Researcher: The target is a bacterial acylphosphatase, with this sequence: MERKRIHARVHGRVQRVAFREYTRREAMRLGLSGWVRNLPDGTVEVQCEGAADNVDLLLAWLSIGSPLSRVTHVEYNETLLQGKTDDPFVIWYAS

The starting minibinder is: SISSFEKVILIALIAIALGVKADQFLKVKIINKNTGESVTIKEYAEKKGLKTPEEMYDYAKKRLQ

Predicted structure:
Amino acid sequence: MERKRIHARVHGRVQRVAFREYTRREAMRLGLSGWVRNLPDGTVEVQCEGAADNVDLLLAWLSIGSPLSRVTHVEYNETLLQGKTDDPFVIWYAS
Amino acid sequence: SISSFEKVILIALIAIALGVKADQFLKVKIINKNTGESVTIKEYAEKKGLKTPEEMYDYAKKRLQ
Repeated sequence: MERKRIHARVHGRVQRVAFREYTRREAMRLGLSGWVRNLPDGTVEVQCEGAADNVDLLLAWLSIGSPLSRVTHVEYNETLLQGKTDDPFVIWYAS
Repeated sequence: SISSFEKVILIALIAIALGVKADQFLKVKIINKNTGESVTIKEYAEKKGLKTPEEMYDYAKKRLQ
């Protein structure tokens, strides 16, 4: 099973619409590790890793977003992985 | 095989065909910073000649097979 990590930045109306909680739920459903946080510029930043097919599903989900969100664009990069990490997916509350 | 970039767009086409926030999804731009590839989901559908939800669903399902 191929594994990869993505780092993504989600733009649009994506804060104050429960985006981080819905992202956490979707990542947990897909068995992915990583984190999500709001940034001061109004964007949402996501890093996740796991089975490559499931990472692709999460990335596609970021284009959908939470029910009240309005995503405009998603920028991402990806890296193939050889190892495994079993850390849970978390929300980071940056200050 | 299909790139991760194209897989993401094909998954989004299936979601659109099933009615999930369809108008908003078509306008979303996906940008792969590793390669510089970018496209809106609508632009991808237009380039593939996909005009209806049924065409989008059928194409995406077949490609993801």

Modeller: All structures and binding effects here are computed, and none is measured.

Researcher: What does S to R at binder position 4 do?

Modeller: S4, in the binder's first helix, hydrogen-bonds to the target's K4. The substitution is predicted to be harmless but brings no gain, so the starting design remains the parent. Arginine gives up that bond and puts a positive charge near the lysine. The contacts don't explain why this is tolerated.

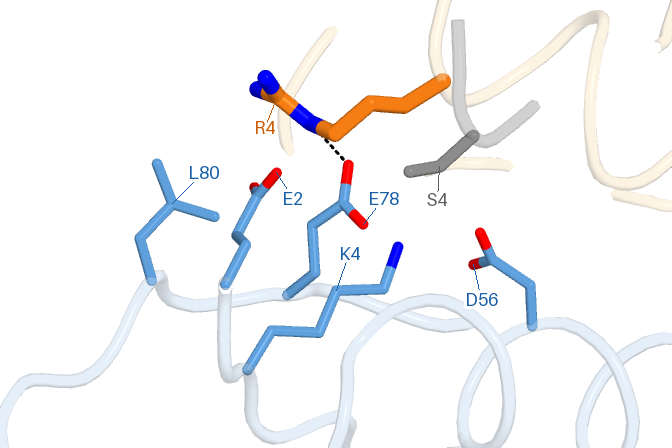
S to R at binder position 4, with the old side chain gray, the new one orange, and target residues including K4, D56 and E78 blue. Only one of the repeated predictions is pictured each time, with dashes for its possible hydrogen bonds; the description keeps to bonds found in a majority of the models.

Researcher: And I to E at position 30?

Modeller: I30, on the binder's strand, rests against target Y76. Predicted binding is weaker. Glutamate trades that contact for a hydrogen bond to target S63, while binder V20 and K21 pick up target I64 and P67. These gains probably cannot repay putting a charge in a hydrophobic spot.

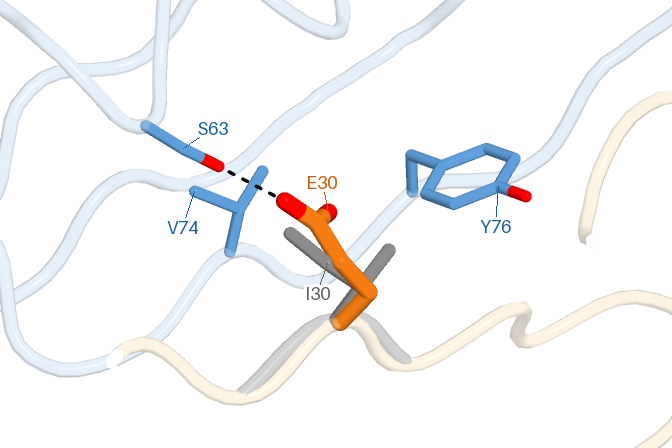
I to E at position 30, with target S63, V74 and Y76.

Researcher: What about I to S at position 30?

Modeller: This replaces the same isoleucine against target Y76, and predicted affinity is far lower. Serine only grazes target V74 and Y76, and binder F5 also loses its packing against Y76. Such a small polar side chain likely leaves the ring poorly covered.

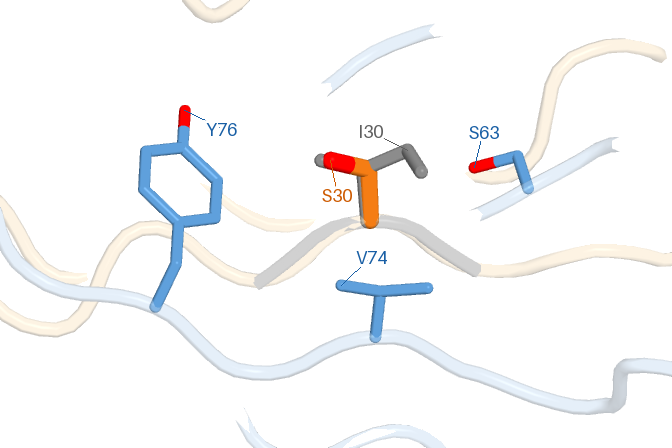
I to S at position 30, with target S63, V74 and Y76.

Researcher: How does a mutant with F to W at position 25 and N to Q at position 34 fare?

Modeller: F25, in the second helix, touches target S63 and I64. N34, in a loop, meets target N77 and hydrogen-bonds to the E78 backbone. Predicted binding is about the same, so neither substitution is kept. Tryptophan retains only I64, while glutamine preserves the old contacts and adds packing against E78. The effects could be small or could cancel.

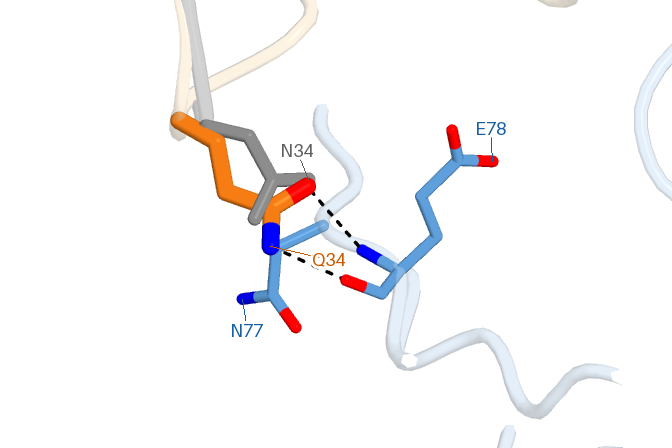
N to Q at position 34, with target N77 and E78.

Researcher: What happens with S to N at position 4?

Modeller: Serine's partner is target K4, and this replacement is computed to be unfavorable. Asparagine instead touches and hydrogen-bonds to target E78, which may be a poor exchange in this geometry.

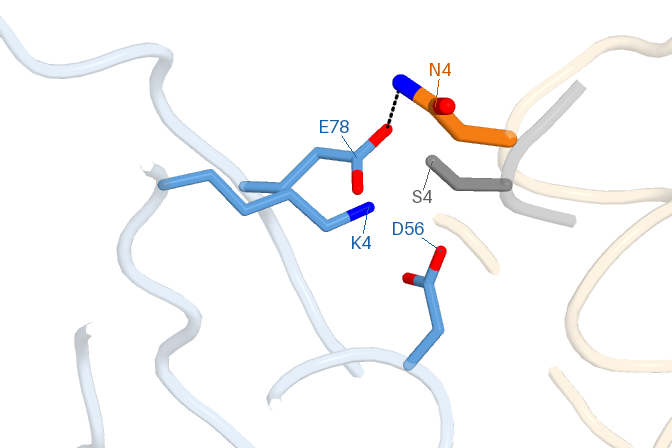
S to N at position 4, with target K4, D56 and E78.

Researcher: And I to V at position 31?

Modeller: I31 lies against target H73 and E75, and its backbone pairs with V74 and Y76. Predicted affinity is essentially unchanged, and the parent stays. Valine loses H73 but keeps the rest, and binder K21 gains target P67. The backbone pairing may matter more here than the extra carbon.

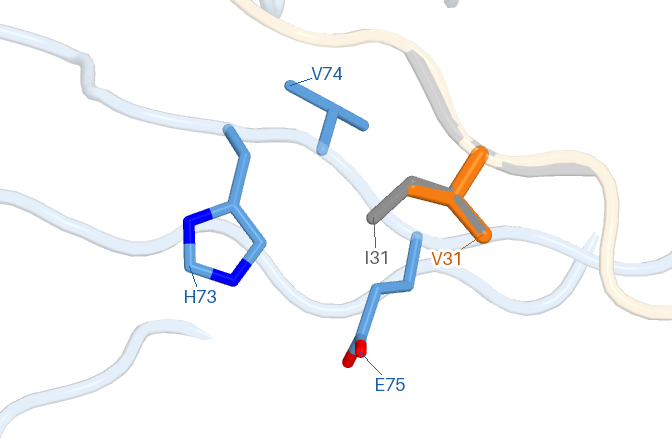
I to V at position 31, with target H73, V74 and E75.

Researcher: What about Q to F at position 24?

Modeller: Q24, in the second helix, leans on target R70. The mutant is level with the parent by the score and is not retained. Phenylalanine leans on the same arginine, suggesting that this contact accepts polar and aromatic side chains alike.

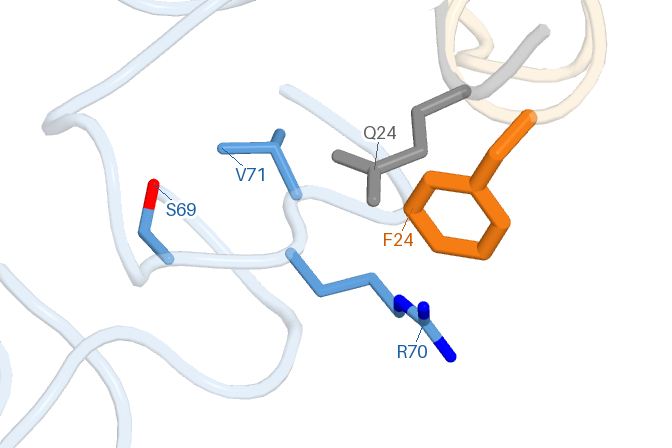
Q to F at position 24, with target S69, R70 and V71.

Researcher: How does K to I at position 29 compare?

Modeller: K29 joins the binder's strand to target T72 and V74 through backbone hydrogen bonds. The substitution is predicted to be harmful. Isoleucine keeps those bonds and adds contact with target H73, so the contacts don't account for the loss.

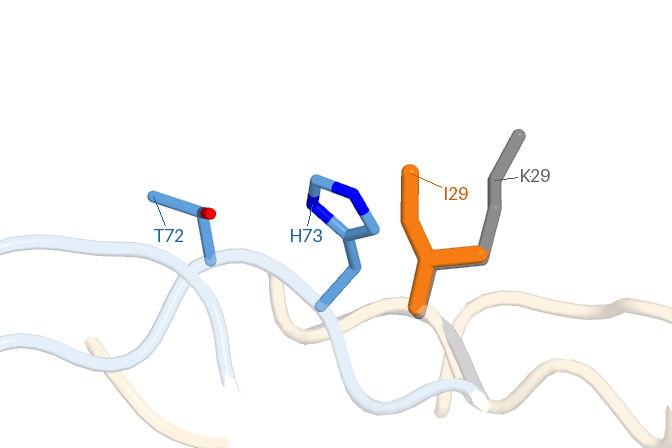
K to I at position 29, with target T72 and H73.

Researcher: And F to Y at position 25?

Modeller: The phenylalanine sits against target S63 and I64. Predicted binding hardly moves, leaving the parent in place. Tyrosine holds I64 without S63, and binder I30 gains target V74. The added hydroxyl seems to offer nothing useful.

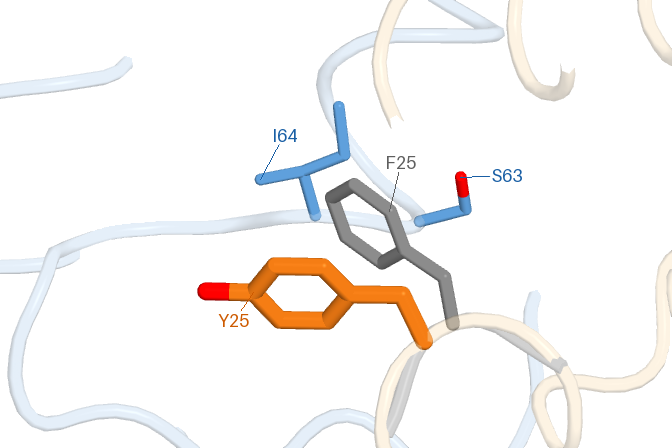
F to Y at position 25, with target S63 and I64.

Researcher: What does V to I at position 8 do?

Modeller: V8, in the first helix, nestles against D56, L59 and A60 on a target helix. The substitution is computed to be neutral and is not kept. Isoleucine retains L59 and A60 and swaps D56 for target Y76, so there appears to be room for a slightly larger aliphatic group.

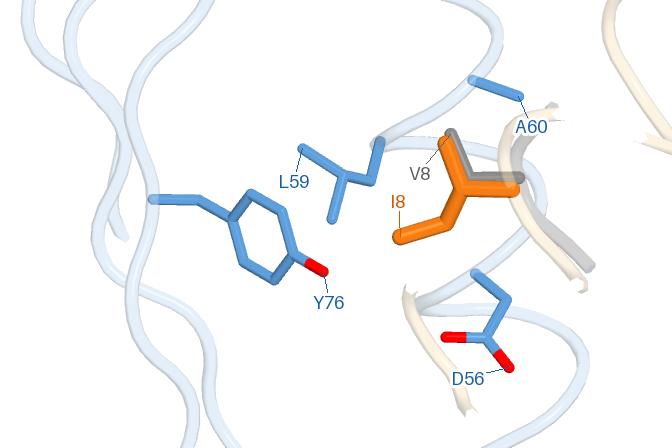
V to I at position 8, with target D56, L59, A60 and Y76.

Researcher: What about V to W at position 8 with I to W at position 30?

Modeller: V8 touches target D56, L59 and A60, and I30 touches target Y76. This mutant is far inferior by the score. W8 meets target L59 and Y76, while W30 contacts target S63, V74 and Y76 and hydrogen-bonds to S63. Two bulky rings around one tyrosine may crowd the interface, though neither can be blamed alone.

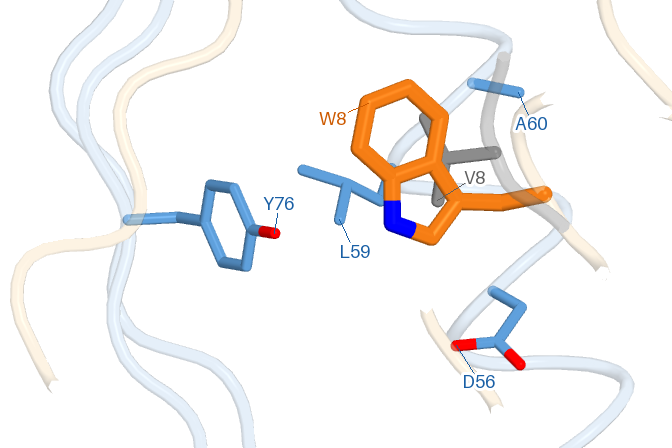
V to W at position 8, with target D56, L59, A60 and Y76.

Researcher: And V to R at position 8?

Modeller: Again the valine starts against target D56, L59 and A60. Predicted binding is much weaker. Arginine forms salt bridges with target D56 and E78, touches L59 and Y76, and hydrogen-bonds to Y76. However, it loses A60 and approaches the target's positive K4. Fitting a long, charged side chain into a largely nonpolar site probably costs more than the new bonds return.

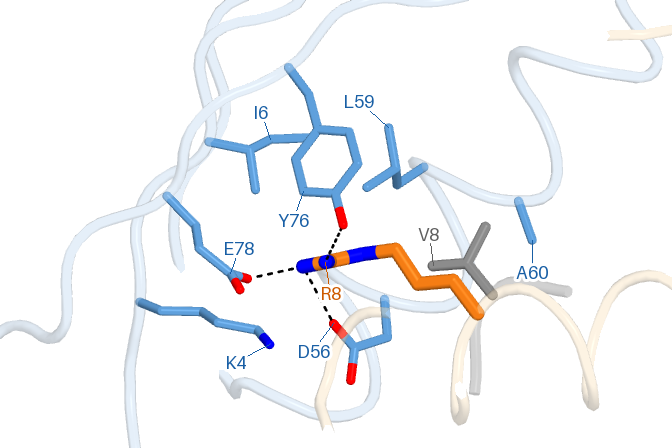
V to R at position 8, with target residues including K4, D56, L59, Y76 and E78.

Researcher: How about F to L at position 5 with V to L at position 28?

Modeller: F5, in the first helix, contacts target Y76, and V28, in the loop before the strand, contacts target S63 and V71. Together the substitutions are predicted to be harmless, with no gain to carry forward. L5 has a backbone hydrogen bond to Y76 in place of packing, and L28 adds target T72 and H73. Binder S4 gains bonds to target D56 and E78, while binder I11 and I31 lose target L57 and H73. Gains and losses may balance.

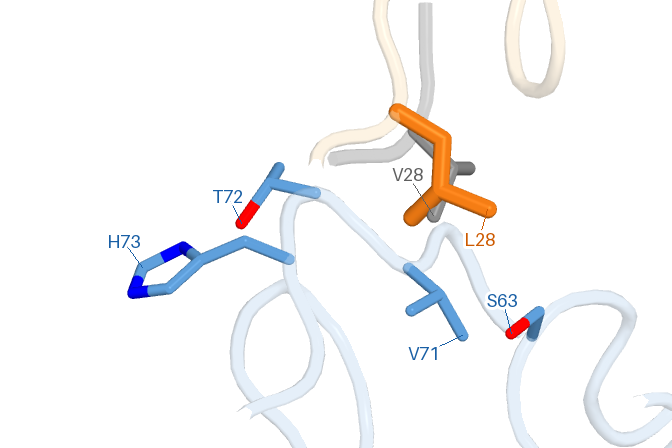
V to L at position 28, with target S63, V71, T72 and H73.

Researcher: What does S to T at position 4 do?

Modeller: The serine hydrogen-bonds to target K4. Predicted affinity is higher with threonine, and this mutant becomes the parent. T4 keeps that bond, adds others to target D56 and E78, and fits against Y76 and E78. Binder F5 trades packing for a backbone bond to Y76, and binder I11 and V28 lose target L57 and S63. Threonine likely helps by retaining the hydroxyl while adding a methyl group for packing.

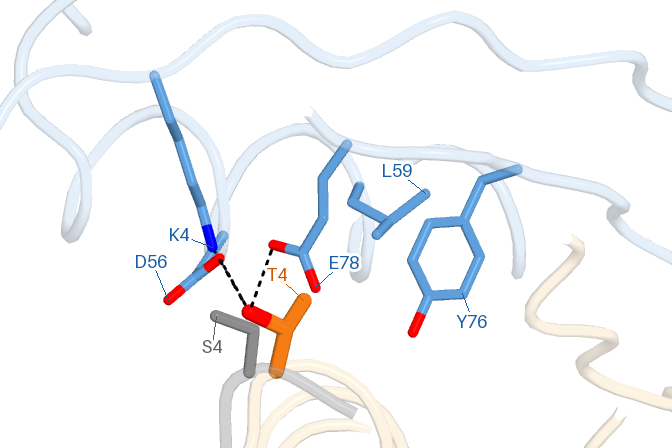
S to T at position 4, with target K4, D56, L59, Y76 and E78.

Researcher: And T to Y at position 4?

Modeller: T4 bonds to target K4, D56 and E78 and rests on Y76 and E78. The substitution is computed to be strongly unfavorable. Tyrosine spreads across target E2, K4, A52, D56 and E78 but hydrogen-bonds only to E2. Its ring probably carries the hydroxyl too far out to reach threonine's partners.

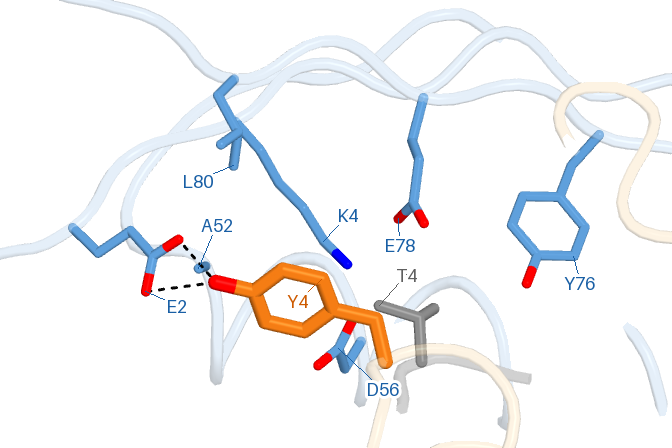
T to Y at position 4, with target residues including E2, K4, A52, D56 and E78.

Researcher: What about V to I at position 20 with N to Q at position 34?

Modeller: V20, in a loop, just brushes target I64, while N34 meets target N77 and bonds to the E78 backbone. The pair is predicted to be helpful, and both enter the parent. I20 still only brushes I64, and Q34 adds packing against E78 to the old contacts. Binder I11 and V28 regain target L57 and S63, while T4 loses its bond to target D56. The longer side chains may seat the binder better, but neither is tested alone, so the credit is shared.

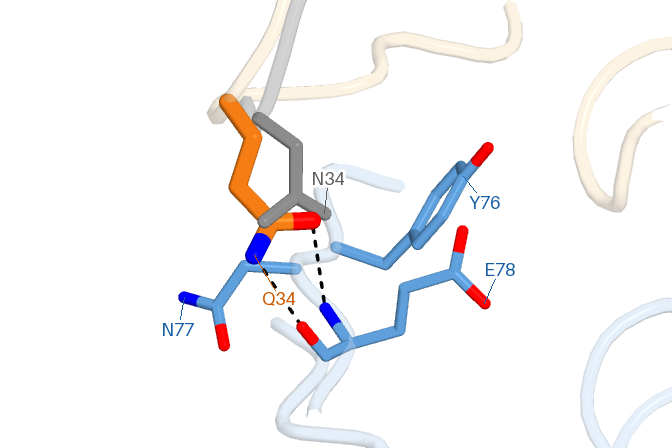
N to Q at position 34, with target Y76, N77 and E78.

Researcher: How does V to L at position 28 do by itself?

Modeller: V28 touches target S63 and V71 in this parent. Predicted affinity is lower. Leucine again adds target T72 and H73, but amid other shifts, binder T4 loses packing against target E78 and I11 loses target L57. The extra bulk may nudge the first helix out of place. The earlier neutral result involves a different parent and a second substitution.

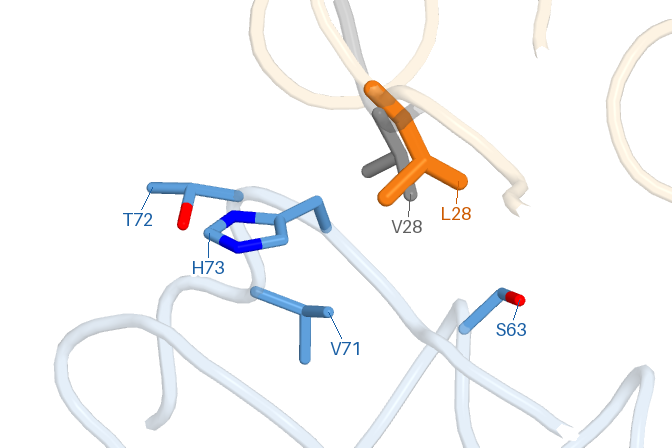
V to L at position 28, with target S63, V71, T72 and H73.

Researcher: And T to S at position 4?

Modeller: Here T4 bonds to target K4 and E78 and lies against Y76 and E78. The mutant is inferior by the score. Serine keeps only the K4 bond, and binder F5 loses its backbone bond to Y76. This supports the idea that threonine's methyl group helps seat this end of the helix.

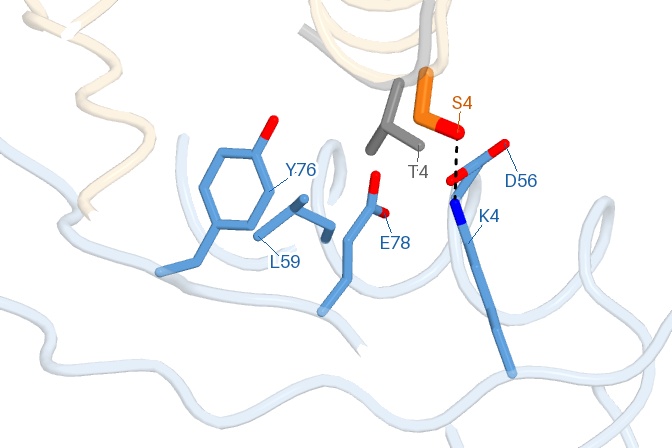
T to S at position 4, with target K4, D56, L59, Y76 and E78.

Researcher: What happens with F to L at position 25?

Modeller: F25 rests against target S63 and I64. Predicted binding is stronger, and leucine is carried forward. It touches the same residues, while binder V28 loses S63. A smaller, flexible hydrophobic group may fit this helix surface better than a ring, though the contacts alone don't show why.

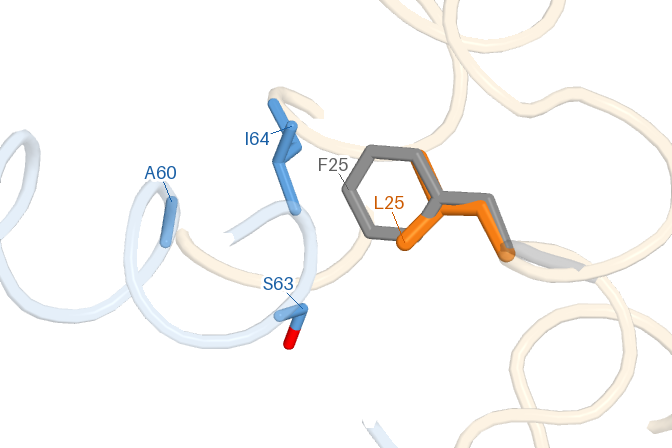
F to L at position 25, with target A60, S63 and I64.

Researcher: Which design is best overall?

Modeller: That last mutant, which is far superior to the start by the score and has a confidently predicted interface. It carries S to T at position 4, V to I at position 20, F to L at position 25 and N to Q at position 34.

Its sequence is: SISTFEKVILIALIAIALGIKADQLLKVKIINKQTGESVTIKEYAEKKGLKTPEEMYDYAKKRLQ

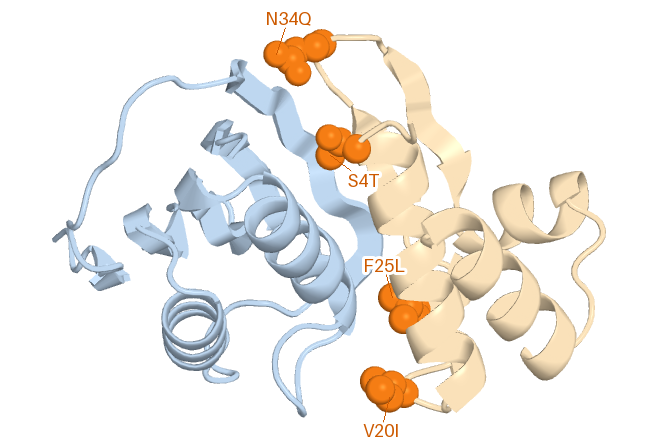
The final complex, with the target pale blue, the binder pale orange and the side chains that differ from the start as orange spheres.

Researcher: What does this target want from a binder?

Modeller: The predictions favor a strand that pairs with the target's own, with the backbones of binder positions 29, 31 and 33 bonding to target T72, V74 and Y76. Target Y76 is central, surrounded by binder T4, F5, I30, N32 and K33. Compact hydrophobic residues suit the target helix: valine or isoleucine at binder position 8, isoleucine at 11 and leucine at 25. Binder K7 forms salt bridges with target D53 and D56, and K21 bonds to the target backbone at I64, S66 and S69, though these lysines and I11 are never varied.

The predictions also favor threonine at binder position 4, valine at 28, lysine at 29, isoleucine at 30, and I20 together with Q34, while positions 24 and 31 show some tolerance. They argue against asparagine or tyrosine at 4, arginine at 8, small polar or acidic residues at 30, and paired tryptophans at 8 and 30. Extra contacts often come with weaker predicted binding when a side chain's size or charge does not suit its site.